The starting design was a nanobody modelled against a DUF6916 domain-containing protein from Alphaproteobacteria.

Target sequence: MKLPTPEDFEPWVGKVVRVLTVPEPVEVRLLRLHRKAHLVNEFREPFTLIFESPETVYLLDETYEFDCGNGGPYPIAISQLQPRPGQPRLYQATFC

Starting nanobody sequence: QVQLQESGGGLVQAGGSLRLSCAASGGTISNYALAWFRQAPGKAREFAAGIGSSSGRADYEDSVKGRFTISRDNAKNTMYLQMNSLKPEDTAVYYCAAIRQRGLAVAFNYDALDYWGKGTQVTVSS

The two are predicted to dock like this:
């Protein structure tokens, strides 16, 4: 089993990725990758991804298959962040 | 194909409660993720609450968390929305919706949902 790394996502920062959902795949933007470089001596480098979806698309606090080109699909558990009325919806994924 | 019918809407004073039902026919809901959307006057239809087919995990829009409870009863082929502590801003047409869940997780995108009910009006007076 391949564990995801920050390098798997770095090329996609600022870009649209596909989430393999029903009834149709949806597109979200990978806004940020936040590395915790101060923890570099742990078993794996921890990192956090922030995604945004259009306001009309609601993803649950659940694991989704993310298609980031050659490196996917990745099963990623996401959590919703505080909603911002009239703004894209934000989701966080944390890898420990 | 599954057909959905909402009931239980009406007029209620602020602070009051209502329970909406969404009865399904033409198929069972057991393999469907289910949701309630609402559309206030002059606004877009928006997600209020959803519940998955297998996990039964419920998720809510922030504005209704703690006040609304979604549930499903697969034996009765029905979904419910218990709405407590109602506010005038909860005034809307409430729609139930369903998506067949085939091993992938669901995205609630109102433009792409498979099945919708006709809606039920909820009016909360101040």
């Amino acid at each position: 089993m391949k564990l995801p790394t920050p390098e798997d996502f770095e090329p996609w920062v600022g870009k649209v990725v596909r989430v393999l959902t029903v009834p149709e795949p949806v597109e979200v933007r990978l806004l940020r990758l936040h590395r915790k470089a101060h923890l570099v001596n742990e078993f794996r480098e921890p990192f956090t991804l922030i995604f945004e979806s259009p306001e009309t698309v609601y993803l649950l606090d659940e694991t989704y298959e993310f298609d980031c080109g050659n490196g996917g699909p990745y099963p990623i558990a996401i959590s919703q962040l505080q909603p911002r009325p009239g703004q894209p919806r934000l989701y966080q994924a944390t890898f420990c | 194909q599954v057909q959905l019918q909402e009931s239980g809407g009406g007029l209620v004073q602020a602070g009051g409660s209502l329970r909406l039902s969404c009865a399904a026919s033409g198929g069972t809901i057991s393999n469907y993720a289910l949701a309630w959307f609402r559309q206030a006057p002059g606004k877009a239809r928006e997600f209020a609450a959803g519940i998955g087919s297998s996990s039964g995990r419920a998720d809510y829009e922030d504005s209704v968390k703690g006040r609304f409870t979604i549930s499903r009863d697969n034996a009765k082929n029905t979904m419910y929305l218990q709405m407590n502590s109602l506010k005038p801003e909860d005034t809307a047409v409430y729609y139930c919706a369903a998506i067949r869940q085939r091993g992938l997780a669901v995205a609630f995108n109102y433009d792409a949902l498979d099945y919708w009910g006709k809606g039920t009006q909820v009016t909360v007076s101040s």

All structures here were computed, so read every effect on binding as a prediction, not a measurement. Residues are numbered sequentially along each chain, without an antibody numbering scheme.

The nanobody sat on a surface made mostly of loops. Its CDR3 lay along the target's L20 to P23 and reached across to Y64 and Y58, forming backbone hydrogen bonds along the way. In CDR2, R57 and D59 hydrogen-bonded to the backbone of target D61. From the framework, F47 rested on target Y58, E61 formed a salt bridge with target R89, and D62 met target Q82 and P83.

This design was the first baseline. Each step changed the baseline and was compared with it, and only a predicted improvement replaced it.

## Step 1: A105→V

The binder's A105, in CDR3, shared a backbone hydrogen bond with target V22 and rested against target Y64. With A105→V in place, the binder was predicted to hold the target far more loosely. The variant could not be placed reliably, so its contacts are unknown. Valine branches right beside the backbone, and its extra methyl groups may have crowded a close approach.

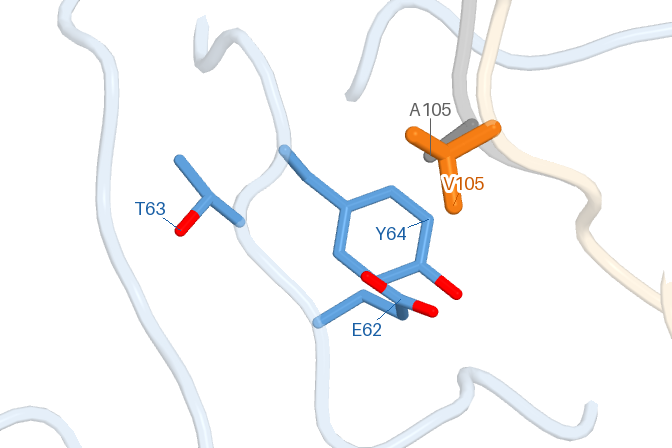
A105→V near target E62, T63 and Y64, with the old side chain gray, the new one orange and the target's residues blue. Only one of the repeated predictions is pictured each time, with dashes for its possible hydrogen bonds; only those that persist from model to model count as bonds in the text.

## Step 2: F108→R

F108, also in CDR3, lay against target L60 and made a backbone hydrogen bond with target Y58. After F108→R, the modelled interface was much less stable, and no trustworthy pose emerged. Replacing a flat, nonpolar ring with a flexible, charged chain probably left the leucine without a suitable partner.

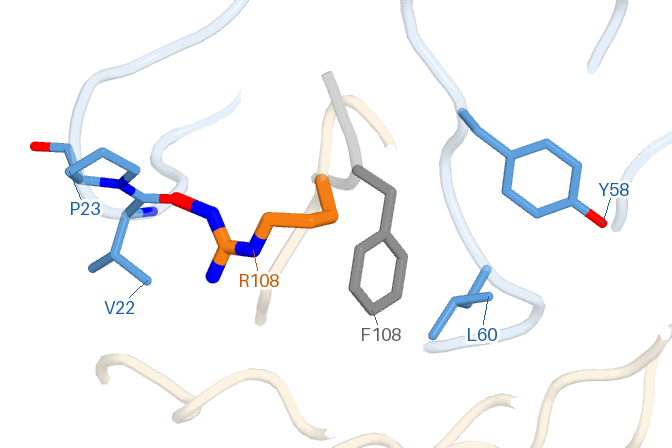
F108→R with target V22, P23, Y58 and L60.

## Step 3: Y110→H

The binder's Y110 leaned on target T56. In the model, Y110→H seemed inconsequential for binding, and the baseline stayed. Histidine met T56 just as tyrosine had, which suggests that a smaller, more polar ring was enough for this contact.

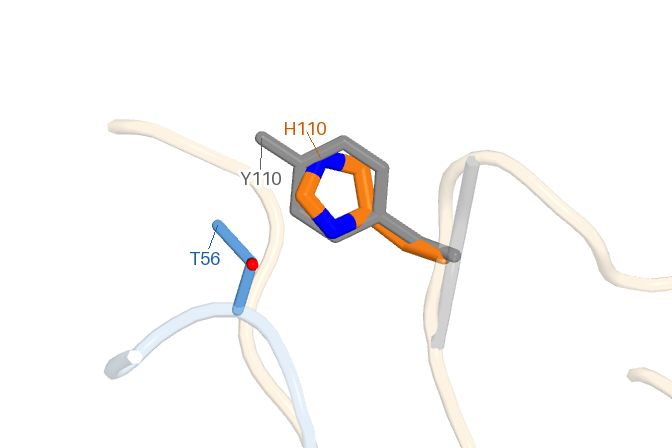
Y110→H beside target T56.

## Step 4: F108→I

This change replaced the ring against target L60 with a branched aliphatic side chain. The F108→I variant was predicted to associate far less readily than the baseline, and its position on the target was uncertain. Isoleucine is strongly hydrophobic, so nonpolar character alone appeared insufficient. The ring's reach and shape probably mattered too.

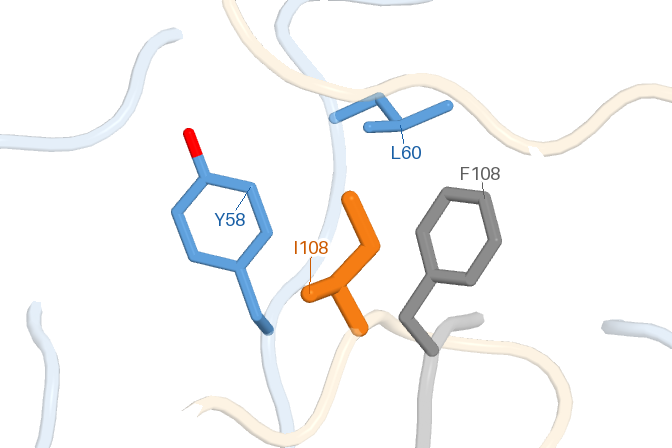
F108→I with target Y58 and L60.

## Step 5: A105→F

Here an aromatic ring replaced the binder methyl group that touched target Y64. Given A105→F, the variant was expected to fall far short of the baseline. No dependable binding arrangement was found. A ring can stack with tyrosine if there is room, but this one may have pushed the CDR3 backbone away from target V22.

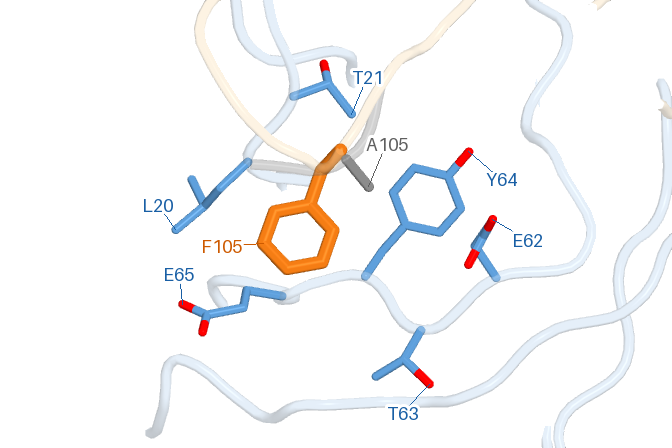
A105→F among target L20, T21, E62, T63, Y64 and E65.

## Step 6: V106→Y

The binder's V106 touched target V22, while its backbone hydrogen-bonded to target Y64. Under V106→Y, predicted binding was plainly worse. The model settled on no clear pose, but a likely explanation is that tyrosine was too large for the space valine had filled.

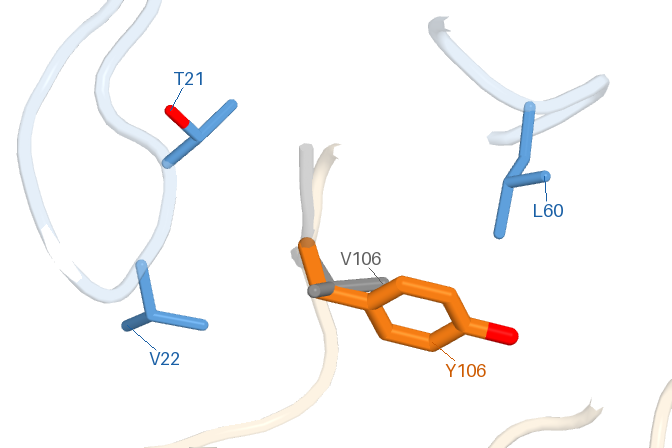
V106→Y near target T21, V22 and L60.

## Step 7: V106→F

The same valine, next to target V22, was exchanged for a ring with no hydroxyl group. Once V106→F was introduced, the binder was predicted to bind much more loosely, again without a reliable placement. Since both aromatics did poorly, their shared bulk is a likelier cause than tyrosine's polar tip.

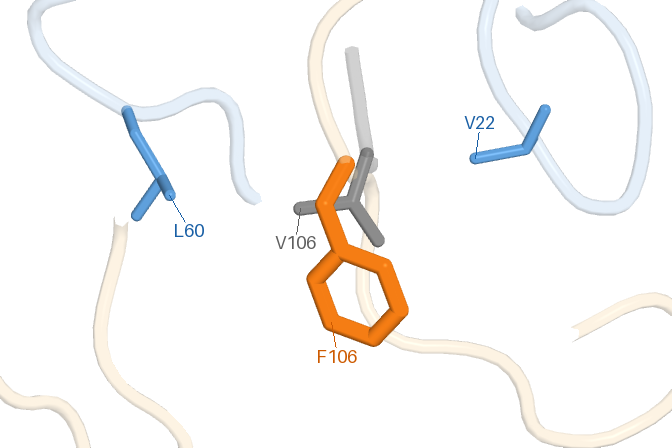
V106→F with target V22 and L60.

## Step 8: A112→G

A112, late in CDR3, rested its methyl group on target P23. The modelled interface after A112→G was plainly more stable, and this variant became the baseline. Glycine only grazed P23, so the contacts do not explain the gain. Its lack of a side chain and greater backbone freedom may have let the loop settle more comfortably.

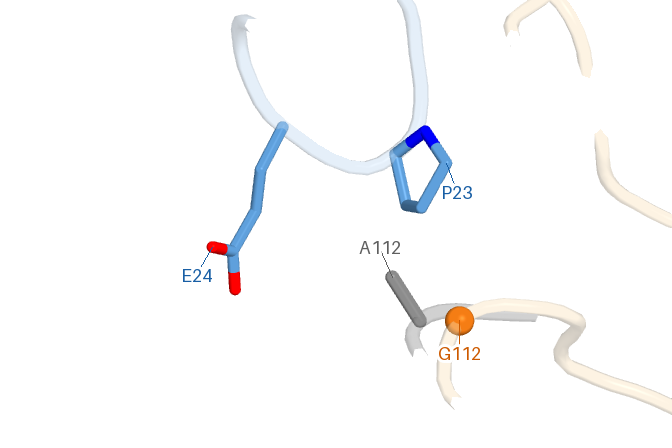
A112→G beside target P23 and E24.

## Step 9: Q101→R

The binder's Q101, in CDR3, made only glancing contact with target V22. Placed in the new baseline, Q101→R appeared strongly unfavorable to predicted binding. No credible pose was obtained, and so light an original contact does not account for so large a loss. A longer, charged side chain may have disturbed the loop's own shape.

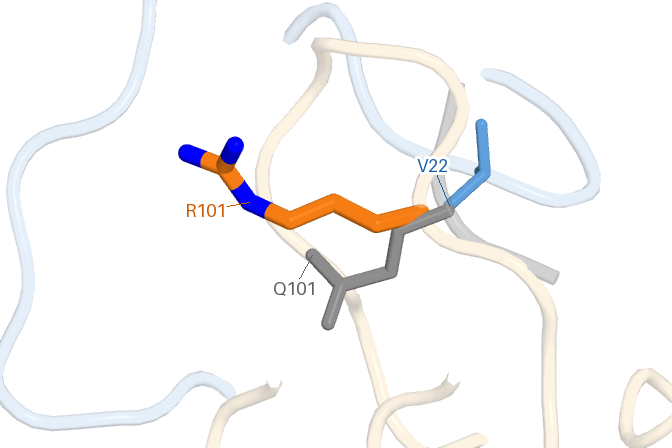
Q101→R near target V22.

## Step 10: R102→E

The neighboring binder residue, R102, also just brushed target V22. The R102→E variant was predicted to associate about as readily as the baseline and was not kept. Glutamate made no lasting contact with the target. When reversing a charge has so little effect, the side chain probably faces solvent.

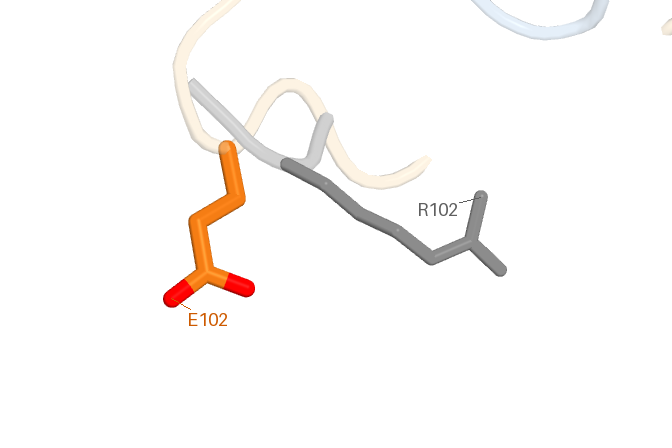
R102→E, with no target residue close enough to be drawn.

## Step 11: A105→V

Valine was tried again, now alongside G112, where the binder's A105 still bonded to the backbone of target V22 and touched target Y64. With A105→V, the variant was expected to bind far less well than the baseline. As before, it had no well-defined pose. Whatever glycine had done for the loop, it apparently had not made room here.

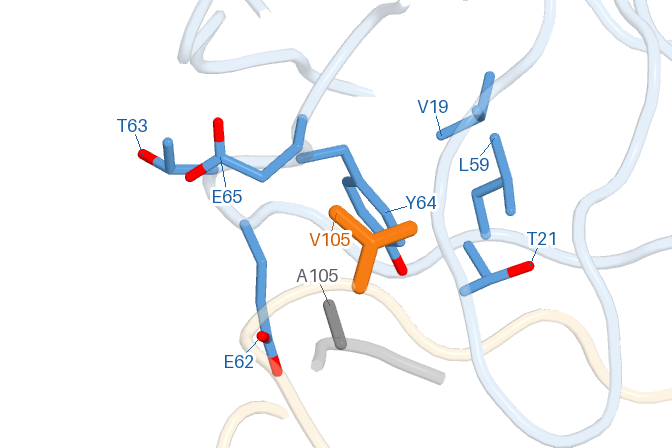
A105→V, laid onto the earlier design's pose, with target V19, T21, L59, E62, T63, Y64 and E65.

## Step 12: N109→M

N109, in CDR3, lay at the edge of contact with target T56 and V57. Under N109→M, predicted binding was plainly better, and the change joined G112 in the baseline. Methionine settled against target P23, V26 and V57. Its long, flexible, nonpolar side chain probably covered a hydrophobic patch that the short, polar asparagine had left unused. Nearby, the binder's Q101 gained contact with target V22 while its L104 lost it.

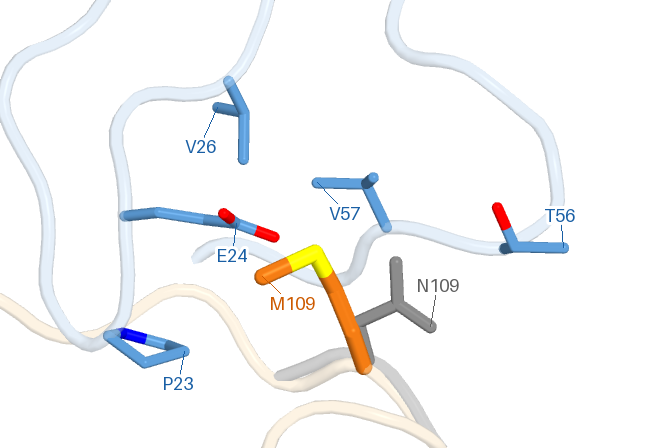
N109→M among target P23, E24, V26, T56 and V57.

## Step 13: I99→A

The binder's I99, near the start of CDR3, pressed against target P23. With I99→A in place, the binder was predicted to hold the target far more loosely, and the complex could not be modelled with confidence. Trimming isoleucine to a methyl group probably uncovered the proline ring and may also have removed support from within CDR3.

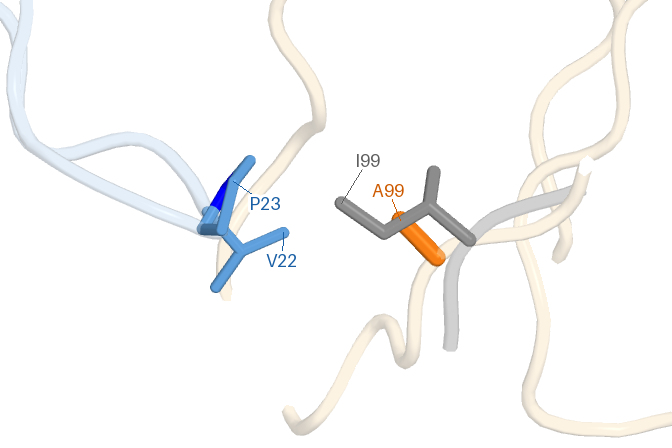
I99→A with target V22 and P23.

## Step 14: D59→T

In this baseline, the binder's D59, in CDR2, lay against target L60. After D59→T, the modelled interface was plainly more stable, and the change was carried forward with G112 and M109. Threonine kept the L60 contact and added a hydrogen bond to target Q80. Its methyl and hydroxyl groups plausibly suited this mixed surface, and it removed a negative charge that had sat near target D61 in the starting model. In CDR3, L104 regained target V22 as Q101 let go, and M109 lost touch with target V57.

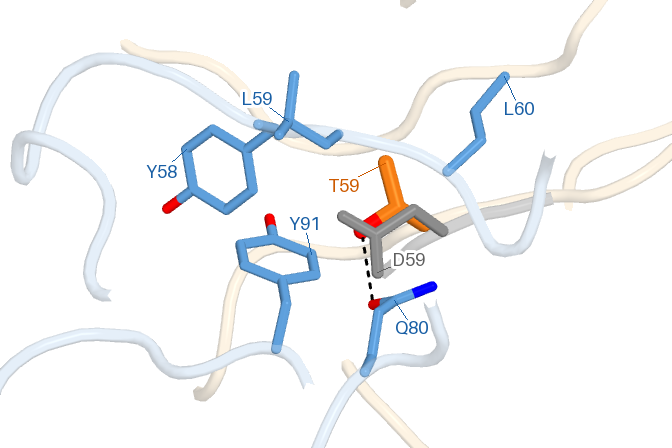
D59→T with target Y58, L59, L60, Q80 and Y91.

## Step 15: V106→I

By now the binder's V106 touched both V22 and L60 of the target and retained its backbone hydrogen bond to target Y64. V106→I seemed to make little difference to predicted binding, so valine stayed. Isoleucine preserved these interactions, although the binder's L104 slipped off target V22. The site apparently accepted a slightly longer side chain with the same branching, where rings had been too much.

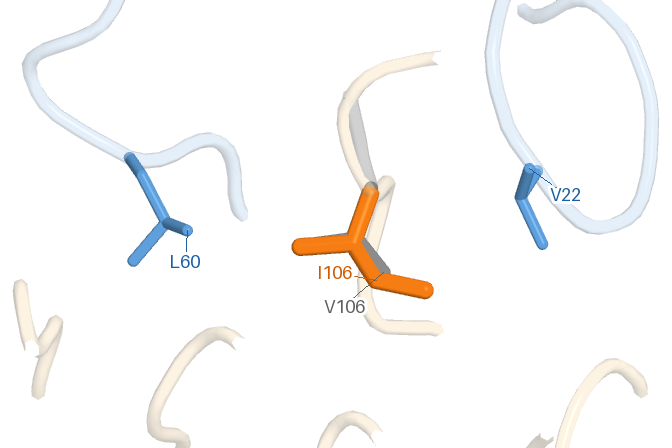
V106→I beside target V22 and L60.

## Step 16: A105→G

This change removed the binder methyl group facing target Y64, at the position whose backbone bonded to target V22. The A105→G variant was predicted to associate about as readily as the baseline and was not adopted. The backbone hydrogen bond survived, the Y64 contact disappeared, and the binder's D62 gained a salt bridge with target R89. Taken with the valine and phenylalanine results, this suggests that staying small mattered more than touching Y64.

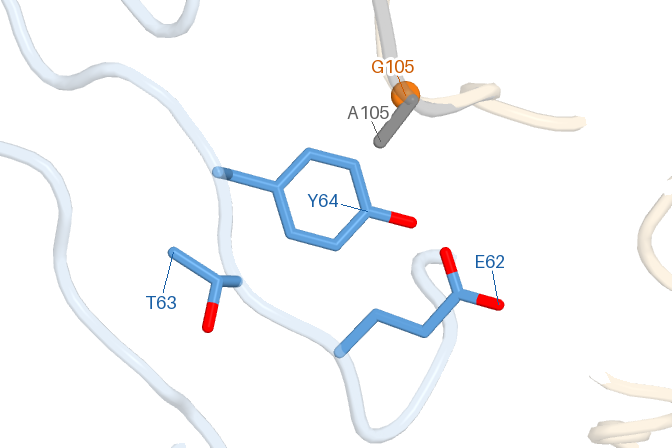
A105→G near target E62, T63 and Y64.

## Step 17: G52→F

The binder's G52, in CDR2, only skimmed target L60 and E62. Given G52→F, the variant was expected to fall well below the baseline in binding, by a large margin. Its pose was unresolved. A light contact at glycine need not mean spare room: the ring may have collided with the target or distorted CDR2.

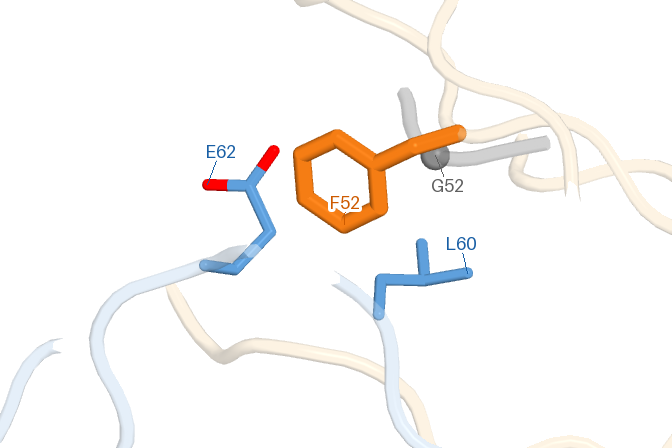
G52→F with target L60 and E62.

## Step 18: F108→L

F108 still covered target L60 and bonded to the backbone of target Y58. Under F108→L, predicted binding was plainly worse, and phenylalanine stayed. Leucine kept the backbone hydrogen bond but lost the L60 contact. New contacts from binder R57 to target D61 and from binder M109 to target V57 did not make up the difference. Leucine cost less than isoleucine or arginine had on the starting design, yet none appeared to replace the ring's broad face.

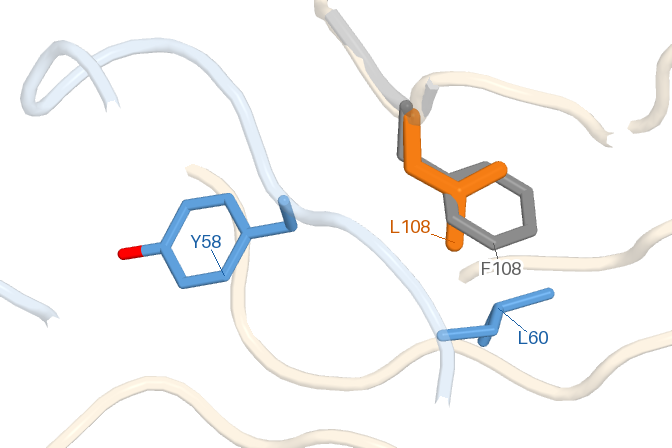
F108→L with target Y58 and L60.

## The final design and what the target favors

The best design carried D59→T + N109→M + A112→G. It was predicted to bind far better than the starting design, with a confidently modelled interface.

Final nanobody sequence: QVQLQESGGGLVQAGGSLRLSCAASGGTISNYALAWFRQAPGKAREFAAGIGSSSGRATYEDSVKGRFTISRDNAKNTMYLQMNSLKPEDTAVYYCAAIRQRGLAVAFMYDGLDYWGKGTQVTVSS

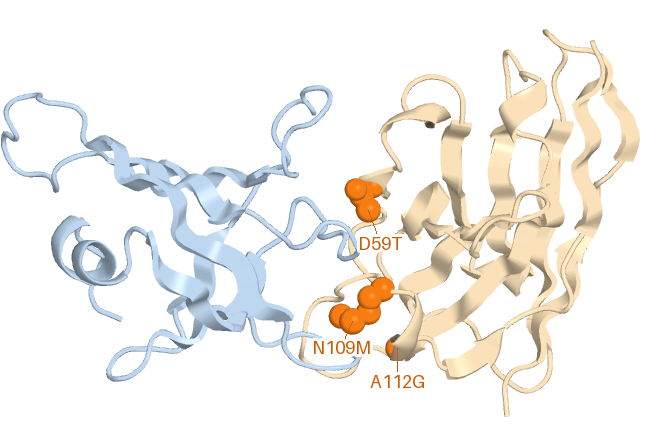
The whole final complex, with the target pale blue, the binder pale orange and the side chains that differ from the start shown as orange spheres.

The predictions favor a binder whose CDR3 backbone lies close against the target, with A105 and A107 hydrogen-bonded to target V22, V106 to target Y64, and F108 to target Y58. Around these bonds, they favor nonpolar side chains of the right size. That means alanine or glycine at binder position 105, valine or isoleucine at 106, phenylalanine at 108 against target L60, and isoleucine at 99 over target V22 and P23. Methionine suits 109, where it finally touched target P23, E24 and V26, and glycine is preferred to alanine at 112.

In CDR2, the predictions favor threonine over aspartate at 59, meeting both L60 and Q80 of the target. The final model also had binder S55 bonded to target E62, binder L104 along target L20 to V22, binder F47 and E61 on target Y58, and binder D62 on target P83, though no step tested these positions.

Binder positions 102 and 110 tolerated the changes tried. The predictions argue against added bulk at 52 or 105, aromatic rings at 106, arginine at 101, and giving up either the isoleucine at 99 or the ring at 108.